# Mutational analysis of a minibinder against a PTS EIIA type-2 domain

The target is a PTS EIIA type-2 domain-containing protein from Phycisphaerae. The site is a largely helical surface bordered by loops, and a 94-residue minibinder meets it mainly with side chains from its β-strands.

Target sequence: MELTKLVEDGAVVASLNASERGPVVRELLESLAAAGRIDDSSVDPLHNAVMKRERKGSTGFGHGVAVPHAKSTMVDNIRIAVGLSPDGVEFNALDRQPVFVFFLLLSPEGEPELHLDAMETVFGRLSDDGFRRFLRQADSVEDIMTLISESDAASSG

Starting binder sequence: MREYIIRVPGRAVKSVILLDQVGDYVLVRLRVRATRVEKRREGGENVLEIIVDEEVDNIRDVLVLFKAKKRAYEEFVRALESGEEVLEIRASIQ

Folding the sequences together gives this model.
């Protein structure tokens, strides 16, 4: 699964304005709506779905990254929003550190294999120390997309 | 994606994190202390073996991301909690 294509069909926020858990997830969803990838009317119900999942256990699994996610009938394909927070957000991460890099993931309901493949792709890239470090240093949408594209080339070898 | 028997010394496991579950499948992040990781074939099976050689000084953290059946994951965790010396799990790795 190519991460570049998934993010091209999504949204990128090079510097998140929000500094708290709920608002960060909302800002990412609003970026998808602004890019035409979800309906404006879907932002509130999708925010509720993502936060419901997050309350079951933080998706900040360590190393300054988090993957807030939900399955929903309101999307017909995988939608990814990438966001960076230079100052970090308290996201209740398992290592008790702030989160600086967010990959929000929305999956169509009833496609469990598609959802797990997308999650595996995202977590696989975020497991690479170099990829995480370079993303945290990125300061433009162009830089972020270049890093993601390079990560696809490296994973295909 | 390829299926492996992941084989790991119980003492090498630093953490096992359930990242997500959908139906009968789980996505898991395994963190281990290892000297090396070897991929080989044994009796028609692909094996990914975590090796710890305590007489060398290059032990490092290794992350293994895998998909498995939920039941296999539960057995793996139970074996880890029981202190078994060698753990195995059938899993898929990208």
């Amino acid at each position: 699964m190519e991460l570049t294509k998934l993010v091209e069909d999504g949204a990128v926020v090079a510097s998140l304005n929000a500094s708290e858990r709920g608002p960060v997830v909302r800002e990412l969803l609003e970026s998808l709506a602004a890019a035409g990838r979800i309906d404006d009317s879907s932002v509130d119900p999708l925010h509720n779905a993502v936060m419901k999942r997050e309350r079951k256990g933080s998706t900040g699994f360590g190393h300054g990254v988090a993957v807030p996610h939900a399955k929903s009938t309101m999307v017909d394909n995988i939608r990814i929003a990438v966001g960076l927070s230079p100052d970090g957000v308290e996201f209740n991460a398992l290592d008790r550190q702030p989160v600086f890099v967010f990959f929000l993931l929305l999956s169509p309901e009833g496609e469990p294999e598609l959802h797990l493949d997308a999650m595996e792709t995202v977590f696989g890239r975020l497991s690479d120390d170099g990829f995480r470090r370079f993303l945290r240093q990125a300061d433009s949408v162009e830089d972020i997309m270049t890093l993601i594209s390079e990560s696809d080339a490296a994973s295909s070898g | 994606m390829r299926e492996y028997i992941i084989r790991v010394p119980g003492r090498a496991v630093k953490s096992v994190i359930l990242l997500d579950q959908v139906g009968d499948y789980v996505l898991v992040r395994l963190r281990v202390r290892a000297t090396r990781v070897e991929k080989r074939r044994e009796g028609g099976e692909n094996v990914l073996e975590i090796i710890v050689d305590e007489e060398v000084d290059n032990i490092r953290d290794v992350l293994v991301l895998f998909k498995a059946k939920k039941r296999a994951y539960e057995e793996f965790v139970r074996a880890l909690e029981s202190g078994e010396e060698v753990l195995e799990i059938r899993a898929s790795i990208q």

On the target, the helical part of the site presents nonpolar Leu116, Met119 and Phe123 beside acidic Asp117 and Glu120, while a loop contributes Phe61 and His63. All structures and changes in binding described here are computed predictions, not measurements. Each mutant is built on the running best, initially the starting design, and compared with it. Mutated residues always belong to the binder, and the residues they contact to the target.

(1) L19A and K67Y replace Leu19, which rests against Phe61 and Phe123, and Lys67, which forms salt bridges with Asp117 and Glu120. The mutant is expected to be a weaker binder. Its position on the target is uncertain, but alanine offers less nonpolar surface and tyrosine lacks the positive charge, so either mutation could be responsible.

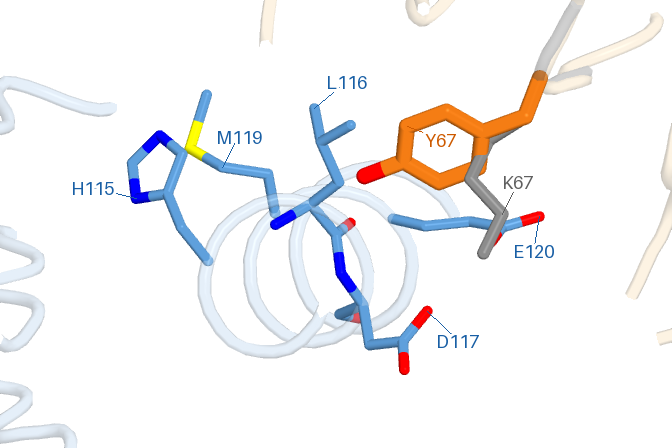
K67Y is overlaid on the earlier pose, with the old side chain gray, the new one orange and target residues, including Asp117 and Glu120, blue. In every panel, a dashed line is a polar contact in that particular model; the description keeps to bonds found in a majority of the models.

(2) D20Q alters Asp20, which hydrogen-bonds to His115 and touches Met119, and R29M alters Arg29, which lies against Phe61 and hydrogen-bonds to its backbone. Predicted affinity is lower. Two charges disappear together, and without a reliable model of the complex the cause remains unresolved.

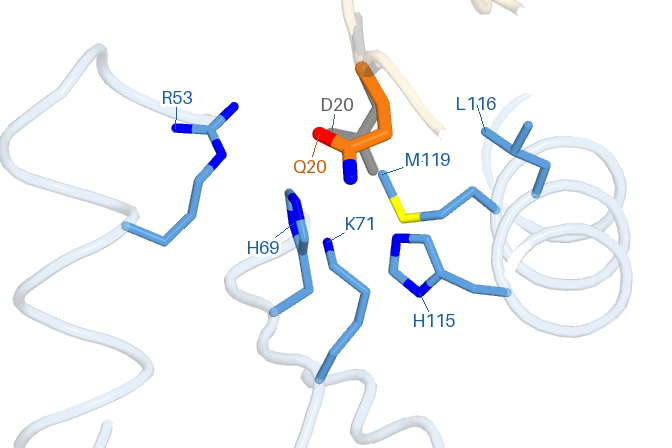
D20Q is superimposed on the earlier pose near target His115, Leu116 and Met119.

(3) L65V shortens Leu65, which contacts Glu120 and Phe123, while Q94R replaces the terminal Gln94, whose backbone hydrogen-bonds to Glu120. The pair is predicted to boost binding greatly, and both mutations are carried forward. Val65 sits against Phe123 and Gly124, Arg94 forms a salt bridge with Asp117, and binder Lys67 gains contact with Leu116. A compact, strand-favoring valine may suit the helix surface at Gly124, and arginine complements the acidic patch, although their contributions cannot be separated.

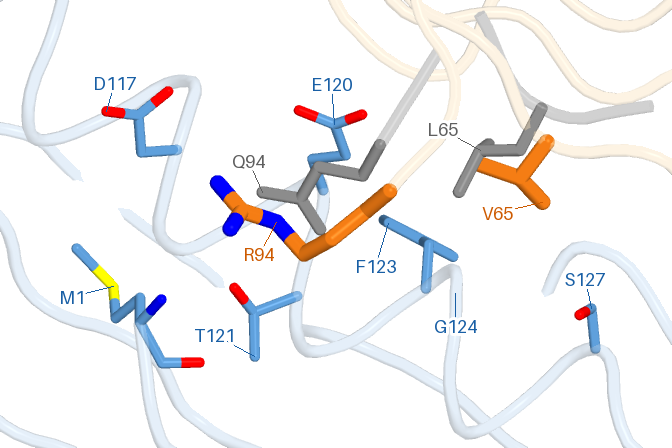
L65V and Q94R are shown with target Asp117, Glu120, Phe123 and Gly124.

(4) D20T changes Asp20, modelled at the start beside His115 and Met119, and K67Y changes the lysine that touches Leu116 and pairs with Asp117 and Glu120. This mutant scores far below the running best. No dependable pose emerges. Both mutants containing Tyr67 fare poorly, which is consistent with a need for positive charge there, though neither isolates the mutation.

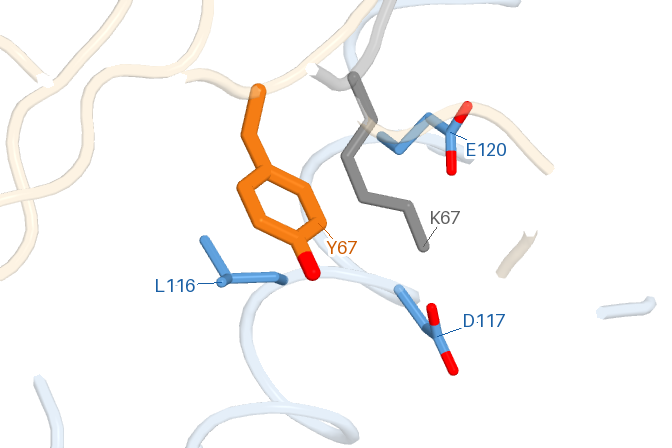
K67Y is shown beside target Leu116, Asp117 and Glu120.

(5) V22I enlarges Val22, which touches Pro112 and Leu116, and V65E replaces the valine against Phe123 and Gly124. Together they are predicted to destabilize the complex severely. The binder cannot be placed with confidence. A plausible cause is the cost of burying a carboxylate against a nonpolar surface, but crowding by isoleucine is also possible.

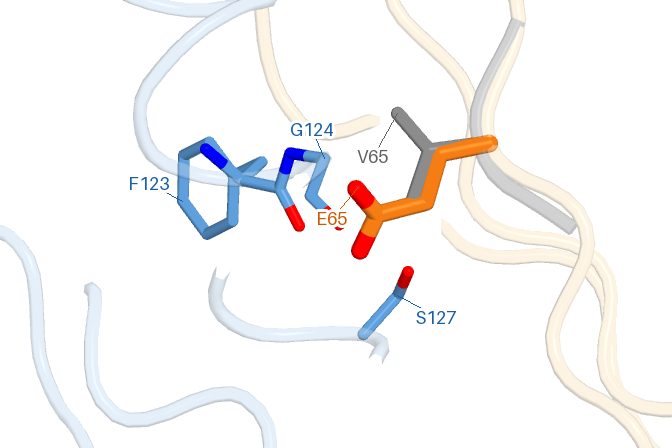
V65E is laid over the earlier pose beside target Phe123, Gly124 and Ser127.

(6) M1H replaces the binder's first residue, a methionine touching Glu120, and Y25T replaces Tyr25, which lies on Leu116. Predicted affinity is much higher, and this double mutant becomes the running best. His1 hydrogen-bonds to Glu120. Thr25 only grazes Leu116, but binder Asp20 and Leu27 now reach that leucine, with Asp20 leaving His115 and Met119, and binder Val22 picks up Glu113. The gain may reflect the new hydrogen bond, closer seating once the bulky ring is gone, or both.

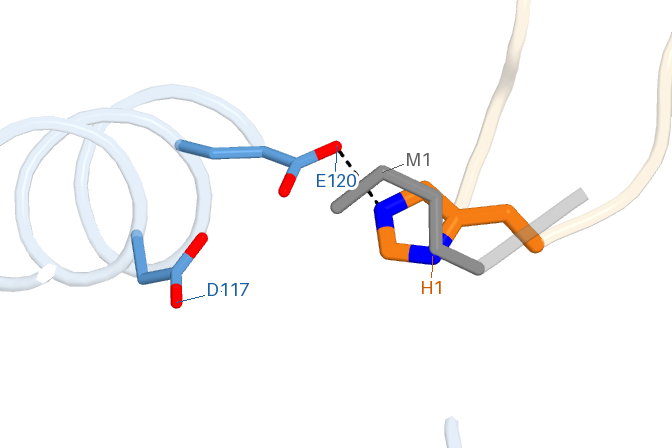
M1H is shown with target Asp117 and Glu120.

(7) D20G and L27M affect Asp20, now against Leu116, and Leu27, which spans Leu116, Met119 and Glu120. The result is expected to be a far weaker binder. Its pose is too uncertain for contacts to be read. Glycine may loosen the strand, and flexible methionine may fill the central position less snugly than leucine.

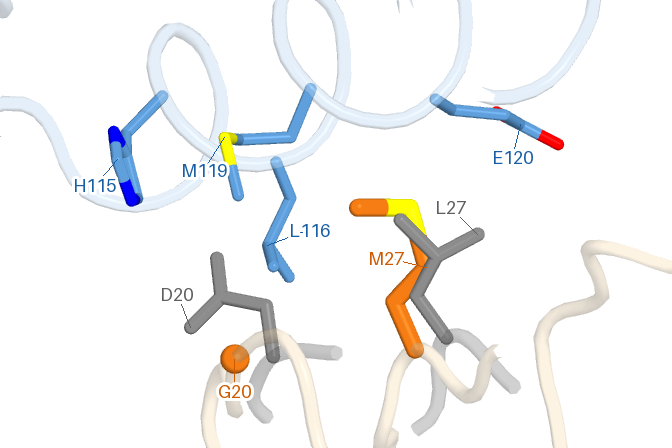
D20G and L27M appear with target His115, Leu116, Met119 and Glu120.

(8) L27F, D61S and R94L replace that same central leucine, an aspartate hydrogen-bonded to His63, and an arginine now paired with Glu120. The combination is predicted to diminish binding sharply. Phe27 keeps the leucine's three partners, but the binder shifts on the target. Ser61 makes no lasting contact, and Leu94 touches Glu120 without a salt bridge. The larger ring may force the shift, with the lost polar contacts possibly adding to the cost.

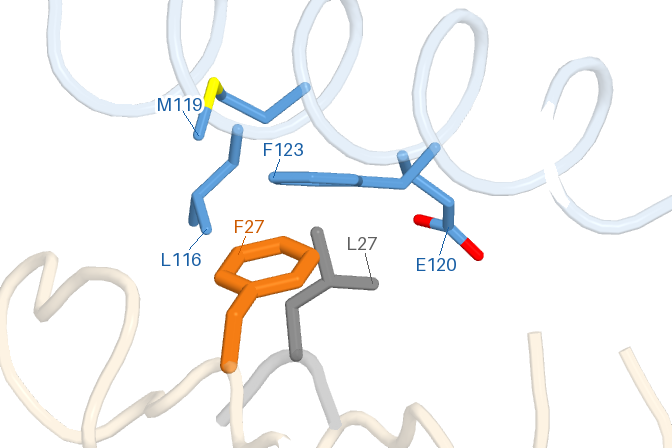
L27F is shown among target Leu116, Met119, Glu120 and Phe123.

(9) V22R replaces the valine touching Pro112, Glu113 and Leu116, and L63Y the leucine touching His63 and Ser127. Predicted affinity is far lower. Arg22 retains only Pro112, whereas Tyr63 keeps both partners and adds a hydrogen bond to target His63. Lost nonpolar packing at position 22 is a likely contributor, though the tyrosine's bulk may also matter.

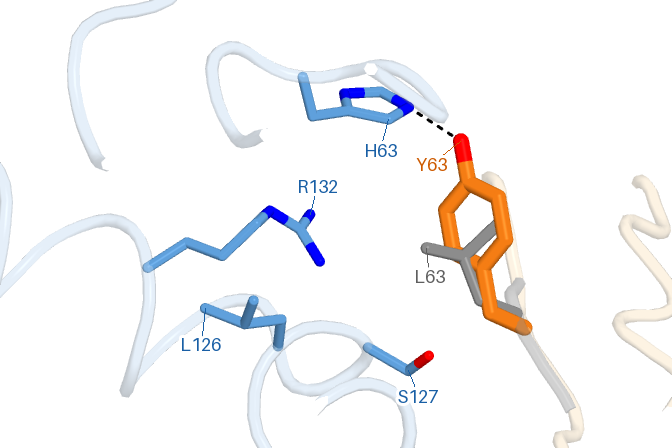
L63Y is shown near target His63, Leu126, Ser127 and Arg132.

(10) L19F changes the leucine against Phe61 and Phe123, and L63N the leucine against His63 and Ser127. The mutant scores well below the running best. Phe19 still meets both rings, while Asn63 trades its packing for a hydrogen bond to the Ser127 backbone, and binder Asp61 loses its bond to His63. The new polar contact may be a poor substitute for leucine's packing, or Phe19 may be too large.

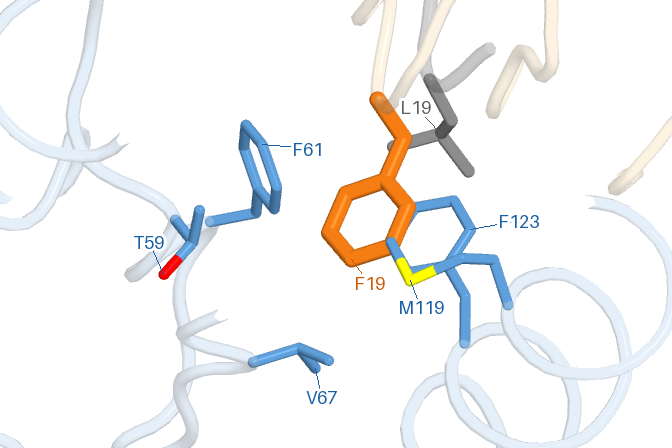
L19F appears with target Phe61, Met119 and Phe123.

(11) L19V, K67S and R94K alter the leucine on Phe61 and Phe123, the lysine bridging Asp117 and Glu120, and the arginine paired with Glu120. A much weaker binder is expected. Val19 keeps both partners and Lys94 forms a salt bridge with Asp117, but Ser67 offers only a hydrogen bond to Glu120. Losing the charge at position 67, along with its reach to Leu116, is the most evident candidate for the decline.

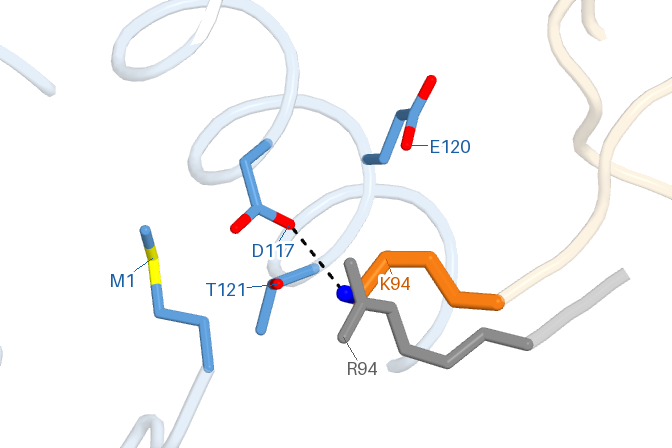
R94K is shown beside target Asp117, Glu120 and Thr121.

(12) K67R exchanges the lysine contacting Leu116, Asp117 and Glu120, and S82A changes a helix serine with no persistent target contact. Predicted affinity is lower. Arg67 preserves the lysine's contacts and adds a salt bridge with Glu113, while Ala82 stays out of the interface. Binder Asp20 moves from Leu116 to His115 and binder Val22 loses Glu113, but the contacts do not clearly explain the outcome.

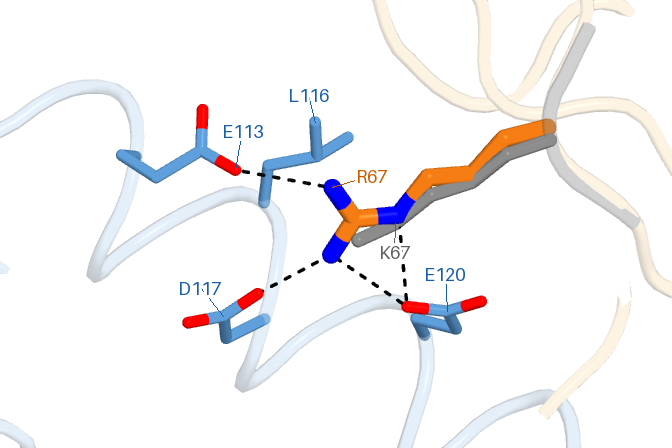
K67R is shown with target Glu113, Leu116, Asp117 and Glu120.

(13) R29L, R31E and R94Q replace three arginines: Arg29 hydrogen-bonds to the Phe61 backbone, Arg31 scarcely reaches His63, and Arg94 pairs with Glu120. The set is predicted to stabilize the complex, and all three mutations are kept. Leu29 lies against Phe61, Glu31 hydrogen-bonds to His63, and Gln94, the starting residue, still touches Glu120. Target Phe61 also gains binder Leu63 as a neighbor while losing Ile17 and Leu19, and binder Asp61 gives up its bond to His63. A better match to the target loop may explain the gain, and the salt bridge at position 94 appears dispensable in this setting.

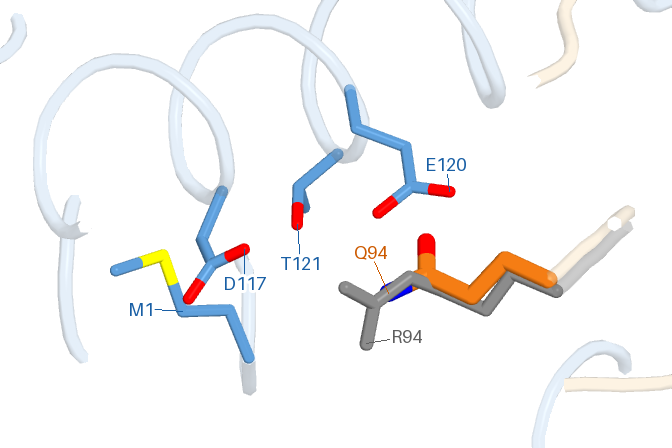
R94Q appears near target Asp117, Glu120 and Thr121.

(14) E31D shortens the glutamate bonded to His63, and K67R again replaces the lysine at Asp117 and Glu120. Predicted affinity is essentially unchanged, so the running best stands. Both new residues reproduce the contacts of the old ones, suggesting that charge matters more than exact length at these positions in this background.

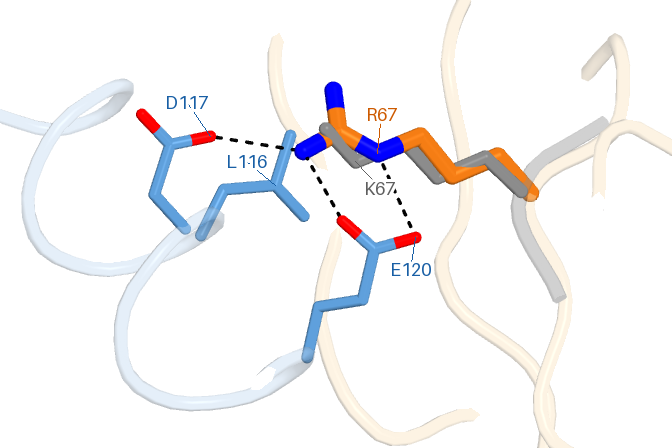
K67R is shown against target Leu116, Asp117 and Glu120.

(15) E31G and D61N change the two acidic residues at target His63, where Glu31 makes a hydrogen bond and Asp61 lies alongside. They are predicted to diminish binding substantially. Gly31 has no stable contact, whereas Asn61 still touches the histidine. The lost hydrogen bond, the removal of negative charge and the flexibility of glycine in a strand could each contribute.

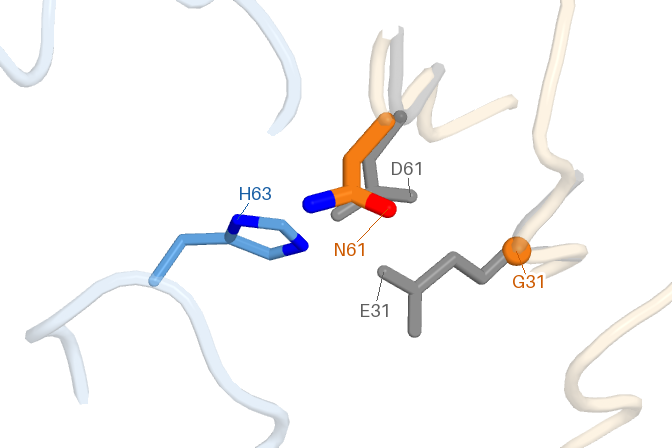
E31G and D61N are shown with target His63.

The best design overall is mutant 13, which differs from the start by M1H, Y25T, R29L, R31E and L65V. It is expected to be a far stronger binder than the starting design, and its interface is modelled with confidence.

Final binder sequence: HREYIIRVPGRAVKSVILLDQVGDTVLVLLEVRATRVEKRREGGENVLEIIVDEEVDNIRDVLVVFKAKKRAYEEFVRALESGEEVLEIRASIQ

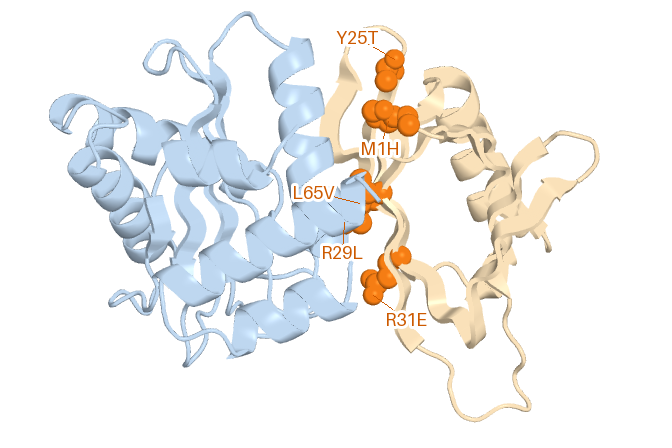
The final complex is shown with the target pale blue, the binder pale orange and the side chains that differ from the start as orange spheres.

For this target, the predictions favor a core of modestly sized aliphatic side chains. Binder Val22 and Leu27 cover the surface around target Leu116, Leu19 and Val65 meet target Phe123, and Leu29 and Leu63 meet target Phe61. A small residue at binder position 25 may help its neighbors approach the helix. Around this core, the favored binder places a long positive side chain at position 67 against target Asp117 and Glu120, a hydrogen-bond donor at position 1 near Glu120, and an acidic residue at position 31 facing target His63. Position 94 need not be charged.

The predictions disfavor mutants with charge at binder positions 22 or 65, aromatic rings at 19, 27 or 63, a neutral residue at 67, or glycine at strand positions 20 or 31. Every mutant that replaces Asp20 also scores below the running best. An added hydrogen bond or salt bridge does not reliably raise predicted affinity, particularly when packing is lost elsewhere. Because every mutant combines mutations, these preferences for individual positions remain inferences.